A loop arginine is the most distinctive residue of the site studied here. It lies just beyond a short strand on the target, an RrF2 family transcriptional regulator from Hyphomicrobiales, and offers a positive charge to any partner that can answer it. The binder was a 64-residue minibinder, altered by successive substitutions, each tried on the running best. Structures and outcomes alike were computed by a prediction model, not measured, and real binding may differ.

Target sequence: MISQRSRYALKALIHLARLGPGAARSTRLIAQNEQIPAAFLEQIMLDLKRAGFVSSKRGKEGGYQLDKLPEKLTLATILRQIDGPVAPLPCLSRTAYRRCEDCGDEATCGLRAILSETHEATLAILEKRTLAEAIARADLNSSELGAFGQDVFAGAFI
Starting binder sequence: EEYYIGDVLDERAEEYGYDAEEITDEEFDEFMYEYYNDYDFRNFTLEDYEDFARRFIRFLRRNR

This is the structural model for those sequences.
Amino acid sequence: MISQRSRYALKALIHLARLGPGAARSTRLIAQNEQIPAAFLEQIMLDLKRAGFVSSKRGKEGGYQLDKLPEKLTLATILRQIDGPVAPLPCLSRTAYRRCEDCGDEATCGLRAILSETHEATLAILEKRTLAEAIARADLNSSELGAFGQDVFAGAFI
Amino acid sequence: EEYYIGDVLDERAEEYGYDAEEITDEEFDEFMYEYYNDYDFRNFTLEDYEDFARRFIRFLRRNR
Repeated sequence: MISQRSRYALKALIHLARLGPGAARSTRLIAQNEQIPAAFLEQIMLDLKRAGFVSSKRGKEGGYQLDKLPEKLTLATILRQIDGPVAPLPCLSRTAYRRCEDCGDEATCGLRAILSETHEATLAILEKRTLAEAIARADLNSSELGAFGQDVFAGAFI
Repeated sequence: EEYYIGDVLDERAEEYGYDAEEITDEEFDEFMYEYYNDYDFRNFTLEDYEDFARRFIRFLRRNR
């Protein structure tokens, strides 16, 4: 599963994306709002800045802002930046293939066979979904649980 | 209860006679990227903050 580090990175990026284009937020406010340990978030944000996902300014009016379009930033790109390969086994990695240290025969490995199909399905989604699409799906789900929608109108006919 | 690295570094720099507002973003980034991997930020102790600040002061002296 995704690490705690990747989860916090995604929460921070979603936080900045929801503020809108050009909006900046201090590490302190992000950490407080997202309940992330302050020092750990500072390291995560530096990694994201080095990778070009965010930019920052120092000083009391400073903070981090998103430096990628959420429409062009895939979940796989974010996860790989923070944790490295997202594969559950080294031999299933598309970006950093290697044999496991304890590998006998990759071709007959039952663990590789079991995990391969699930990983390929997961990766197809992660490499396709953008940060903007993830946010839009969450917003759509929230809107459908609201006071109106097709379900409410459909219920009135039934 | 929580320490913010930027605040600690700015405070220590001012204690050593530097104007924290004159430290540029480029200068701060250069220091951070050079040294941040030397620490475990999930378990960042008070000693780590003090050691990091000492390295920052040495860095400022070296580049001025």

The arginine is Arg58 of the target. In the starting model, Asp10 of the binder formed a salt bridge with it, and the side chain of binder Asp25 hydrogen-bonded to its backbone. Binder residues Ile23 and Phe28 packed against it. Beside this charged patch, the target's helices presented Ala38, Ala39, Glu42, Gln43 and Leu46, with Phe40 close by. Binder Tyr4, Ile5, Met32, Tyr33, Phe41 and Phe44 covered that surface, while binder Asp29 paired with target Lys49.

## Trial 1: Gly6Glu

The Gly6Glu variant was predicted to leave the binder better able to bind the target than the starting design, by a plain margin. Gly6, at the start of the binder's first helix, had only grazed target Glu42. Glu6 instead packed on target Arg58 and formed a salt bridge with it. The likely reason is charge: an acidic side chain suits this arginine, whereas glycine has no side chain to offer. Glu6 was carried forward.

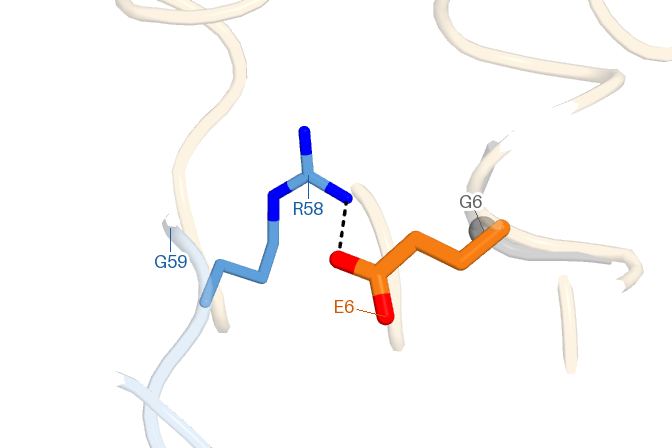
Close-up of Gly6Glu, with the old residue in gray, the new side chain in orange and the target's Arg58 and Gly59 in blue. Each close-up shows one of several predicted models, with close polar atoms joined by dashes; only those that persist from model to model count as bonds in the text.

## Trial 2: Phe41Ile

Binding to the target was examined for the Phe41Ile variant, and the predicted result was a large loss relative to the running best. Phe41, in a binder loop, had packed on target Ala39, Phe40 and Gln43, and its backbone had paired with that of Phe40. With Ile41, the model no longer placed the binder at the site with confidence, so no replacement contacts could be read. Isoleucine is greasy but not aromatic, and loss of the flat ring may have been what mattered. Phe41 was kept.

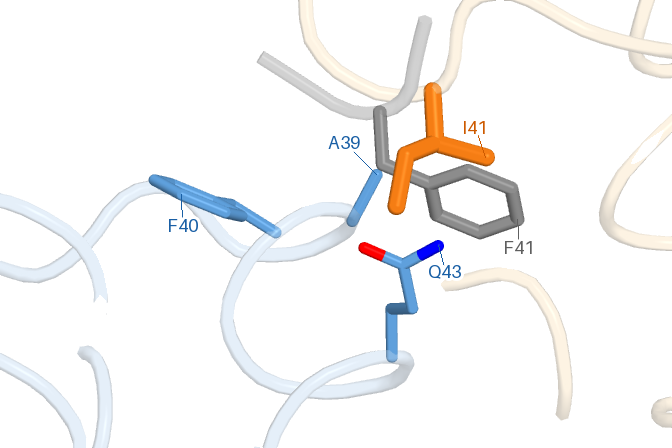
Close-up of Phe41Ile beside the target's Ala39, Phe40 and Gln43.

## Trial 3: Glu6Asp + Ile23Met + Phe28Gly

With Glu6Asp + Ile23Met + Phe28Gly introduced together, much looser binding was predicted than for the running best. All three positions had served target Arg58: Glu6 through its salt bridge, Ile23 through packing and a backbone hydrogen bond, and Phe28 through packing. The altered complex had no reliable placement. Removing the whole Phe28 side chain probably cost packing, but the trial could not divide the loss among the three substitutions. None was retained.

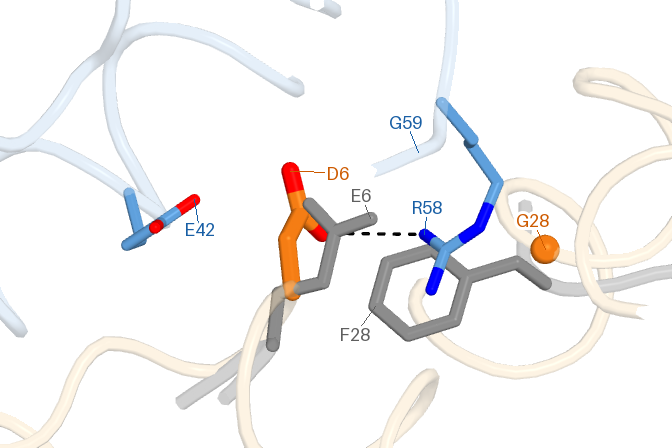
Close-up of Glu6Asp and Phe28Gly near the target's Glu42, Arg58 and Gly59.

## Trial 4: Tyr33Thr

The Tyr33Thr variant was built from the running best and, toward the target, was predicted to be much the weaker binder. Tyr33, on the binder's second helix, had packed on target Leu46 and Arg50, while its side chain hydrogen-bonded to the backbone of Leu46. With Thr33, the model lost its confident view of the complex. Threonine is much smaller and has no ring, so it probably could not cover the same surface. Tyr33 stayed.

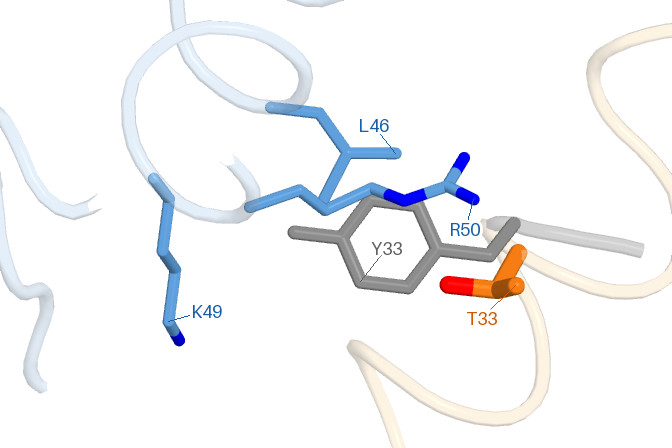
Close-up of Tyr33Thr beside the target's Leu46, Lys49 and Arg50.

## Trial 5: Tyr4His

Following Tyr4His, the complex with the target was predicted to be less stable than the running best, a plain loss but not a collapse. Tyr4, in the loop before the first helix, had packed on target Arg28 and Ala38, and His4 touched the same two residues. Elsewhere, Tyr33 lost its hydrogen bond to the backbone of Leu46. Histidine's smaller ring may have given less packing surface, although the listed partners did not change. Tyr4 was kept.

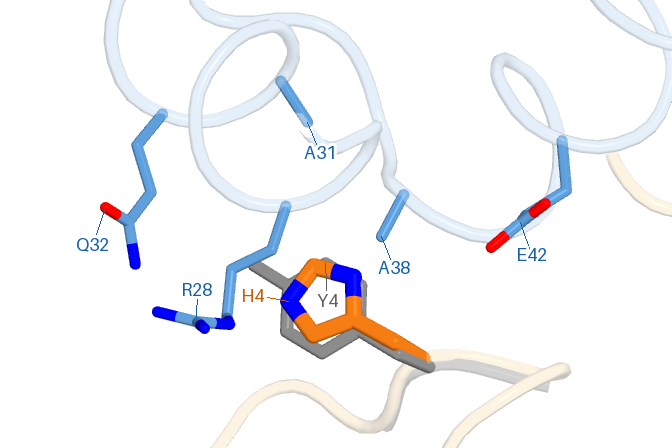
Close-up of Tyr4His near the target's Arg28, Ala31, Gln32, Ala38 and Glu42.

## Trial 6: Tyr33Gln

The Tyr33Gln variant was predicted to leave the binder far less able to bind the target than the running best. The position was the one probed in trial 4, facing target Leu46 and Arg50. Glutamine is longer than threonine and can still hydrogen-bond, yet the model again gave no trustworthy placement. The two single substitutions share the loss of an aromatic ring, which is the simplest inference for both. Tyr33 remained.

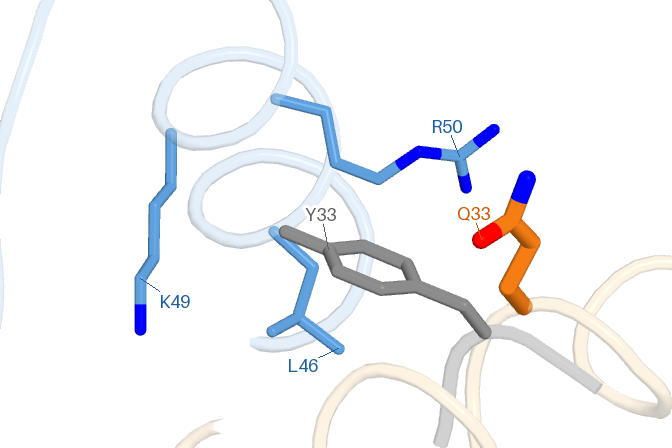
Close-up of Tyr33Gln beside the target's Leu46, Lys49 and Arg50.

## Trial 7: Ile5Thr + Glu6Pro + Tyr33Lys

Binding to the target was examined for the Ile5Thr + Glu6Pro + Tyr33Lys variant, and the predicted result was a large loss relative to the running best. Ile5 had packed on target Ala39 and Glu42 and made a backbone hydrogen bond to Glu42. Glu6 had held Arg58, and Tyr33 had covered Leu46 and Arg50. No dependable arrangement survived. Proline cannot form the salt bridge that Glu6 made, but the three effects could not be separated. The running best was unchanged.

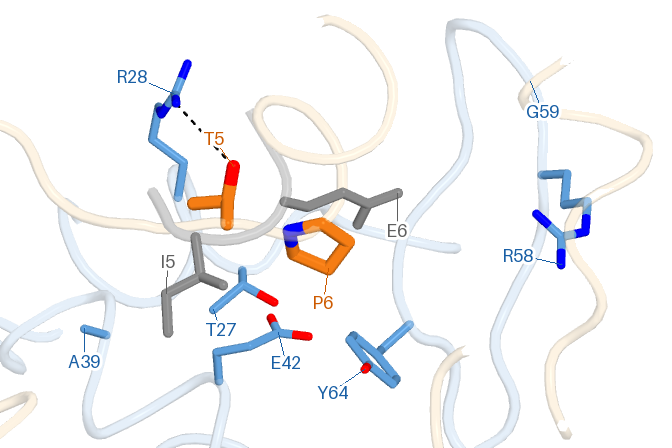
Close-up of Ile5Thr and Glu6Pro, with the target's Thr27, Arg28, Ala39, Glu42, Arg58, Gly59 and Tyr64.

## Trial 8: Glu1Gln + Glu34Arg + Phe41Tyr + Arg42Met

With Glu1Gln + Glu34Arg + Phe41Tyr + Arg42Met introduced together, much tighter binding was predicted than for the running best. Positions 1 and 34 had no steady target contact before or after. Tyr41 kept the packing of Phe41 on Ala39, Phe40 and Gln43, along with the backbone pairing to Phe40. The clearest change was at position 42: Arg42 had packed on target Phe40 alone, whereas Met42 also reached Gln4, Tyr8 and Pro37. A flexible, uncharged side chain plausibly suits that pocket, though the gain belonged to the set. All four were carried forward.

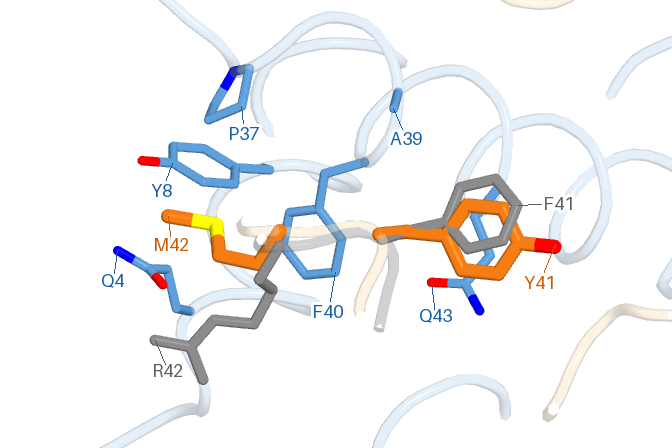
Close-up of Phe41Tyr and Arg42Met among the target's Gln4, Tyr8, Pro37, Ala39, Phe40 and Gln43.

## Trial 9: Tyr36Glu

The Tyr36Glu variant was built from the new running best and, toward the target, was predicted to be the weaker binder by a plain margin. Tyr36, in a binder loop, had hydrogen-bonded through its side chain to target Arg5 and Asp47 and through its backbone to Gln43. Glu36 gained a salt bridge with target Arg50 but sat close to Asp47, which carries the same negative charge. That repulsion may have outweighed the new pairing. Tyr36 was kept.

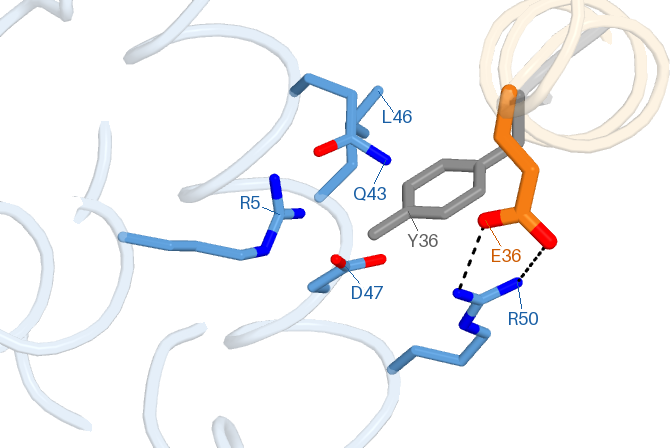
Close-up of Tyr36Glu near the target's Arg5, Gln43, Leu46, Asp47 and Arg50.

## Trial 10: Tyr3His + Ile23Thr + Tyr36Ser

Following Tyr3His + Ile23Thr + Tyr36Ser, the complex with the target was predicted to be far less stable than the running best. Tyr3 had only brushed target Ala38, but Ile23 had packed on Arg58, and Tyr36 had bonded to Arg5, Asp47 and Gln43. The model could not settle the altered binder on the site. Serine is too small to replace the reach of tyrosine, a possible contribution that this combined trial could not isolate. All three were dropped.

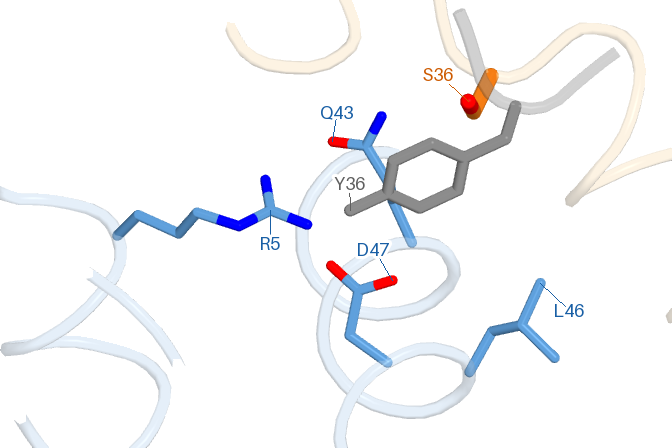
Close-up of Tyr36Ser near the target's Arg5, Gln43, Leu46 and Asp47.

## Trial 11: Tyr3Phe

The Tyr3Phe variant was predicted to leave the binder less able to bind the target than the running best, by a plain margin. This substitution removed only a hydroxyl group from a loop residue at the interface edge, and Phe3 still made no more than light contact, with target Ala38 and Glu42. Other changes were mixed: Tyr33 gained a side-chain hydrogen bond to the backbone of Arg50, while Tyr36 lost its bond to Arg5 and Asp29 its packing on Lys49. These contacts did not clearly explain the result. Tyr3 stayed.

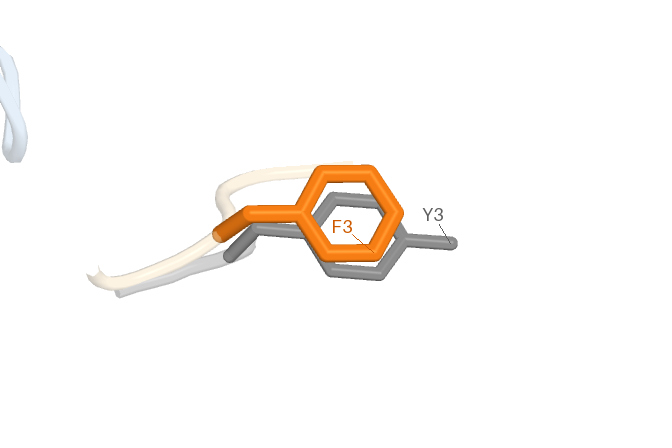
Close-up of Tyr3Phe, where no target residue lies close enough to be drawn.

## Trial 12: Tyr36Arg + Phe52Leu + Ile57Val

Binding to the target was examined for the Tyr36Arg + Phe52Leu + Ile57Val variant, and the predicted result was a plain gain over the running best. Phe52 and Ile57, on the binder's third helix, had no steady target contact, and neither did their replacements. Arg36 gave up the tyrosine's bonds to Arg5, Asp47 and Gln43 and only grazed Gln43. Met32 gained a backbone hydrogen bond to Gln43 but lost its packing on Leu46. The contacts therefore did not account for the improvement, nor show which substitution produced it. All three were carried forward.

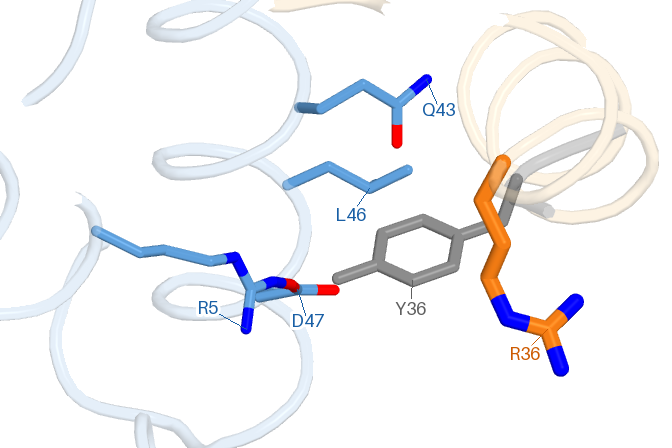
Close-up of Tyr36Arg near the target's Arg5, Gln43, Leu46 and Asp47.

## Trial 13: Tyr4His + Ile23Val + Asp29Gln + Tyr41Phe

With Tyr4His + Ile23Val + Asp29Gln + Tyr41Phe introduced together, much looser binding was predicted than for the running best. His4 kept its packing on target Arg28 but lost Ala38 and the hydrogen bond to Gln32. Val23 preserved the contacts of Ile23 with Arg58. Gln29 still packed on Leu46 and Lys49 but, being uncharged, could not keep the salt bridge with Lys49. Phe41 lost the tyrosine's hydrogen bond to Gln43. The separate costs were unresolved, and the running best stood.

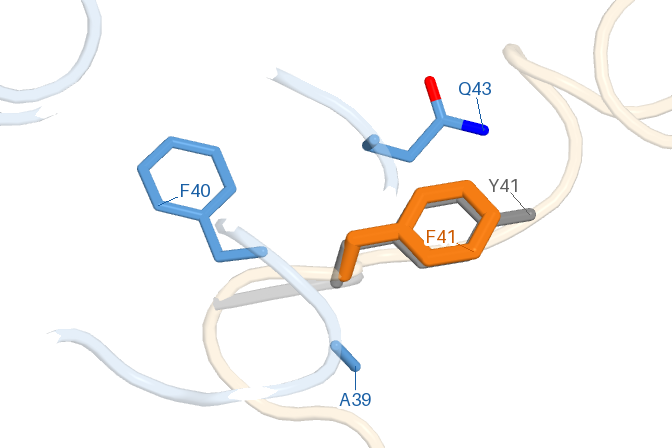
Close-up of Tyr41Phe beside the target's Ala39, Phe40 and Gln43.

## Trial 14: Met42Asp

The Met42Asp variant was built from the running best and, toward the target, was predicted to be the weaker binder by a plain margin. Met42 had packed on target Gln4, Tyr8, Pro37 and Phe40; Asp42 retained only Phe40. A short, charged side chain is probably a poor substitute for methionine against this largely nonpolar surface. Met42 was kept.

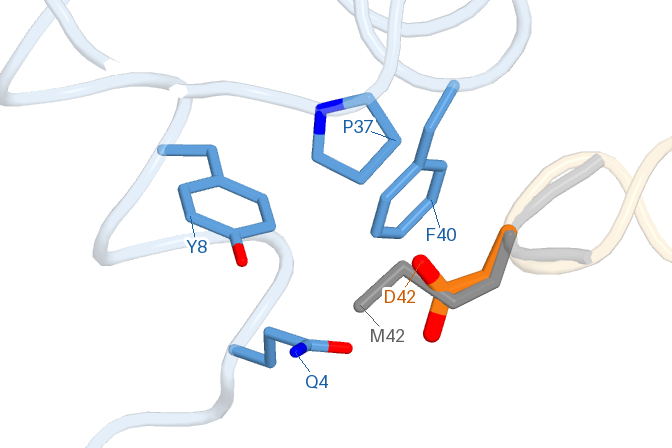
Close-up of Met42Asp among the target's Gln4, Tyr8, Pro37 and Phe40.

## Trial 15: Gln1Glu + Ile5Leu + Tyr41Phe + Met42Glu

Following Gln1Glu + Ile5Leu + Tyr41Phe + Met42Glu, the complex with the target was predicted to be far less stable than the running best. Position 1 again touched nothing steadily. Leu5 kept its packing on target Ala39 and Glu42 but lost the backbone hydrogen bond to Glu42. Phe41 lost the bond to Gln43, and Glu42 of the binder, like Asp42 before it, packed only on target Phe40. A charge at position 42 again seemed ill suited, though its share of the loss was unknown. None was adopted.

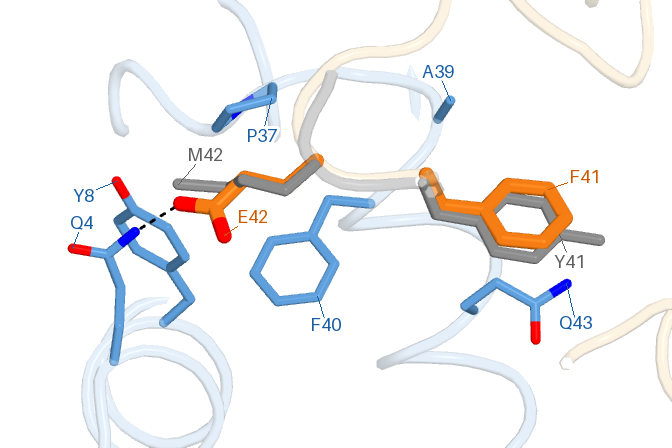
Close-up of Tyr41Phe and Met42Glu among the target's Gln4, Tyr8, Pro37, Ala39, Phe40 and Gln43.

## Trial 16: Tyr4Arg + Phe28Met + Met32Arg + Phe44Trp

The Tyr4Arg + Phe28Met + Met32Arg + Phe44Trp variant was predicted to leave the binder less able to bind the target than the running best, by a plain margin. Arg4 exchanged its contacts with target Arg28, Ala38 and Gln32 for a side-chain hydrogen bond to the backbone of Gly59. Met28 still packed on Arg58, and Trp44 on Ala39. Arg32 gained bonds to Glu42 and Gln43, yet backbone bonds from Glu6 and Ala20 disappeared. Placing arginine near target Arg28 may have been unfavorable, but the trial did not isolate it. The running best was retained.

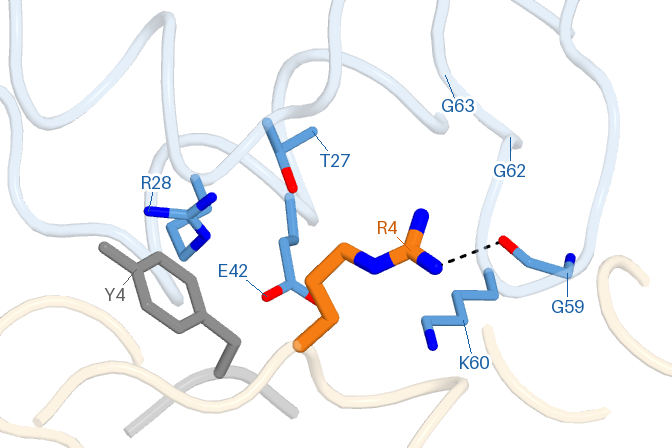
Close-up of Tyr4Arg near the target's Thr27, Arg28, Glu42, Gly59, Lys60, Gly62 and Gly63.

## Trial 17: Ile5Asn + Ala20Ile + Phe28Tyr + Tyr33Gln

Binding to the target was examined for the Ile5Asn + Ala20Ile + Phe28Tyr + Tyr33Gln variant, and the predicted result was a large loss relative to the running best. Asn5 only skimmed target Glu42, losing Ala39 and the backbone bond. Ile20 lost its backbone bond to Arg58. Tyr28 left Arg58 for Glu42 and Leu46, while Gln33 replaced packing on Arg50 with a hydrogen bond. Polar asparagine is a weak match for the surface Ile5 had covered, but blame could not be assigned. No substitution was kept.

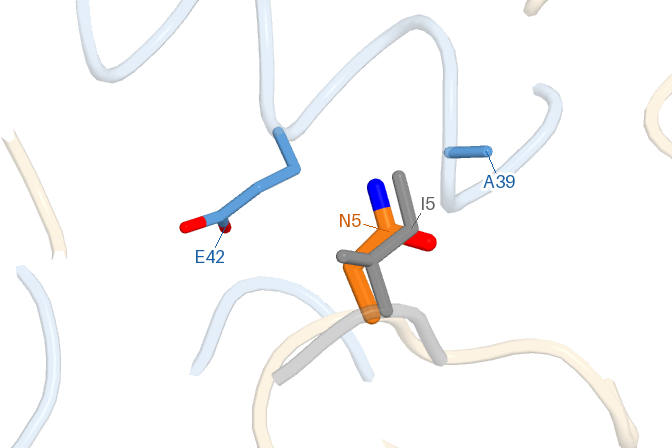
Close-up of Ile5Asn beside the target's Ala39 and Glu42.

## Final design

The overall best was the variant from trial 12, predicted to bind far better than the starting design. It carried Glu1Gln, Gly6Glu, Glu34Arg, Tyr36Arg, Phe41Tyr, Arg42Met, Phe52Leu and Ile57Val.

Final binder sequence: QEYYIEDVLDERAEEYGYDAEEITDEEFDEFMYRYRNDYDYMNFTLEDYEDLARRFVRFLRRNR

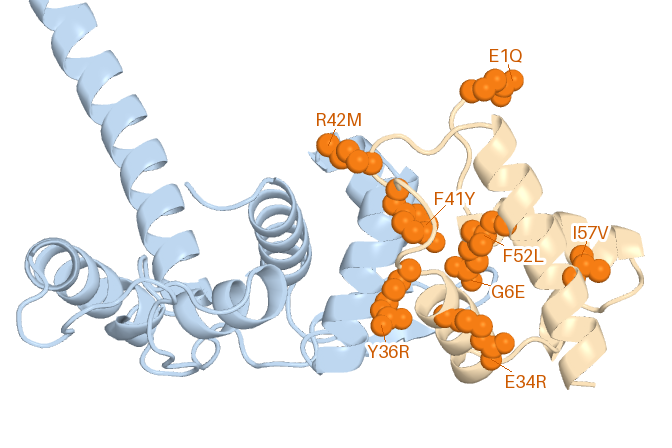
The whole final complex, with the target in pale blue, the binder in pale orange and the side chains that differ from the start as orange spheres.

## Requirements of the site

The predictions favored acidic binder side chains around target Arg58. Glu6 was supported by a trial of its own, and Asp10 kept its salt bridge in the final model. Asp29 paired with target Lys49, but its replacement was tested only in company. Ile23 and Phe28 supplied packing on Arg58; their substitutions, too, were never tested alone.

Along the target's helices, the predictions favored tyrosine at binder position 33, where threonine and glutamine each failed singly, and at position 4, where histidine alone was worse. Ile5 appeared useful for its packing and backbone bond, though every change there came in a group. Position 41 favored an aromatic ring over isoleucine; the preference for tyrosine over phenylalanine rested on combined trials. Position 42 favored methionine, and aspartate there was worse on its own.

The features to avoid were a negative charge near target Asp47, small or non-aromatic replacements at position 33, and acidic side chains facing target Phe40. Arg36 belonged to an improved set, but its own contribution remained open. Tyr3 deserved caution as well: removing its hydroxyl group was predicted to weaken binding, for reasons the contacts did not reveal.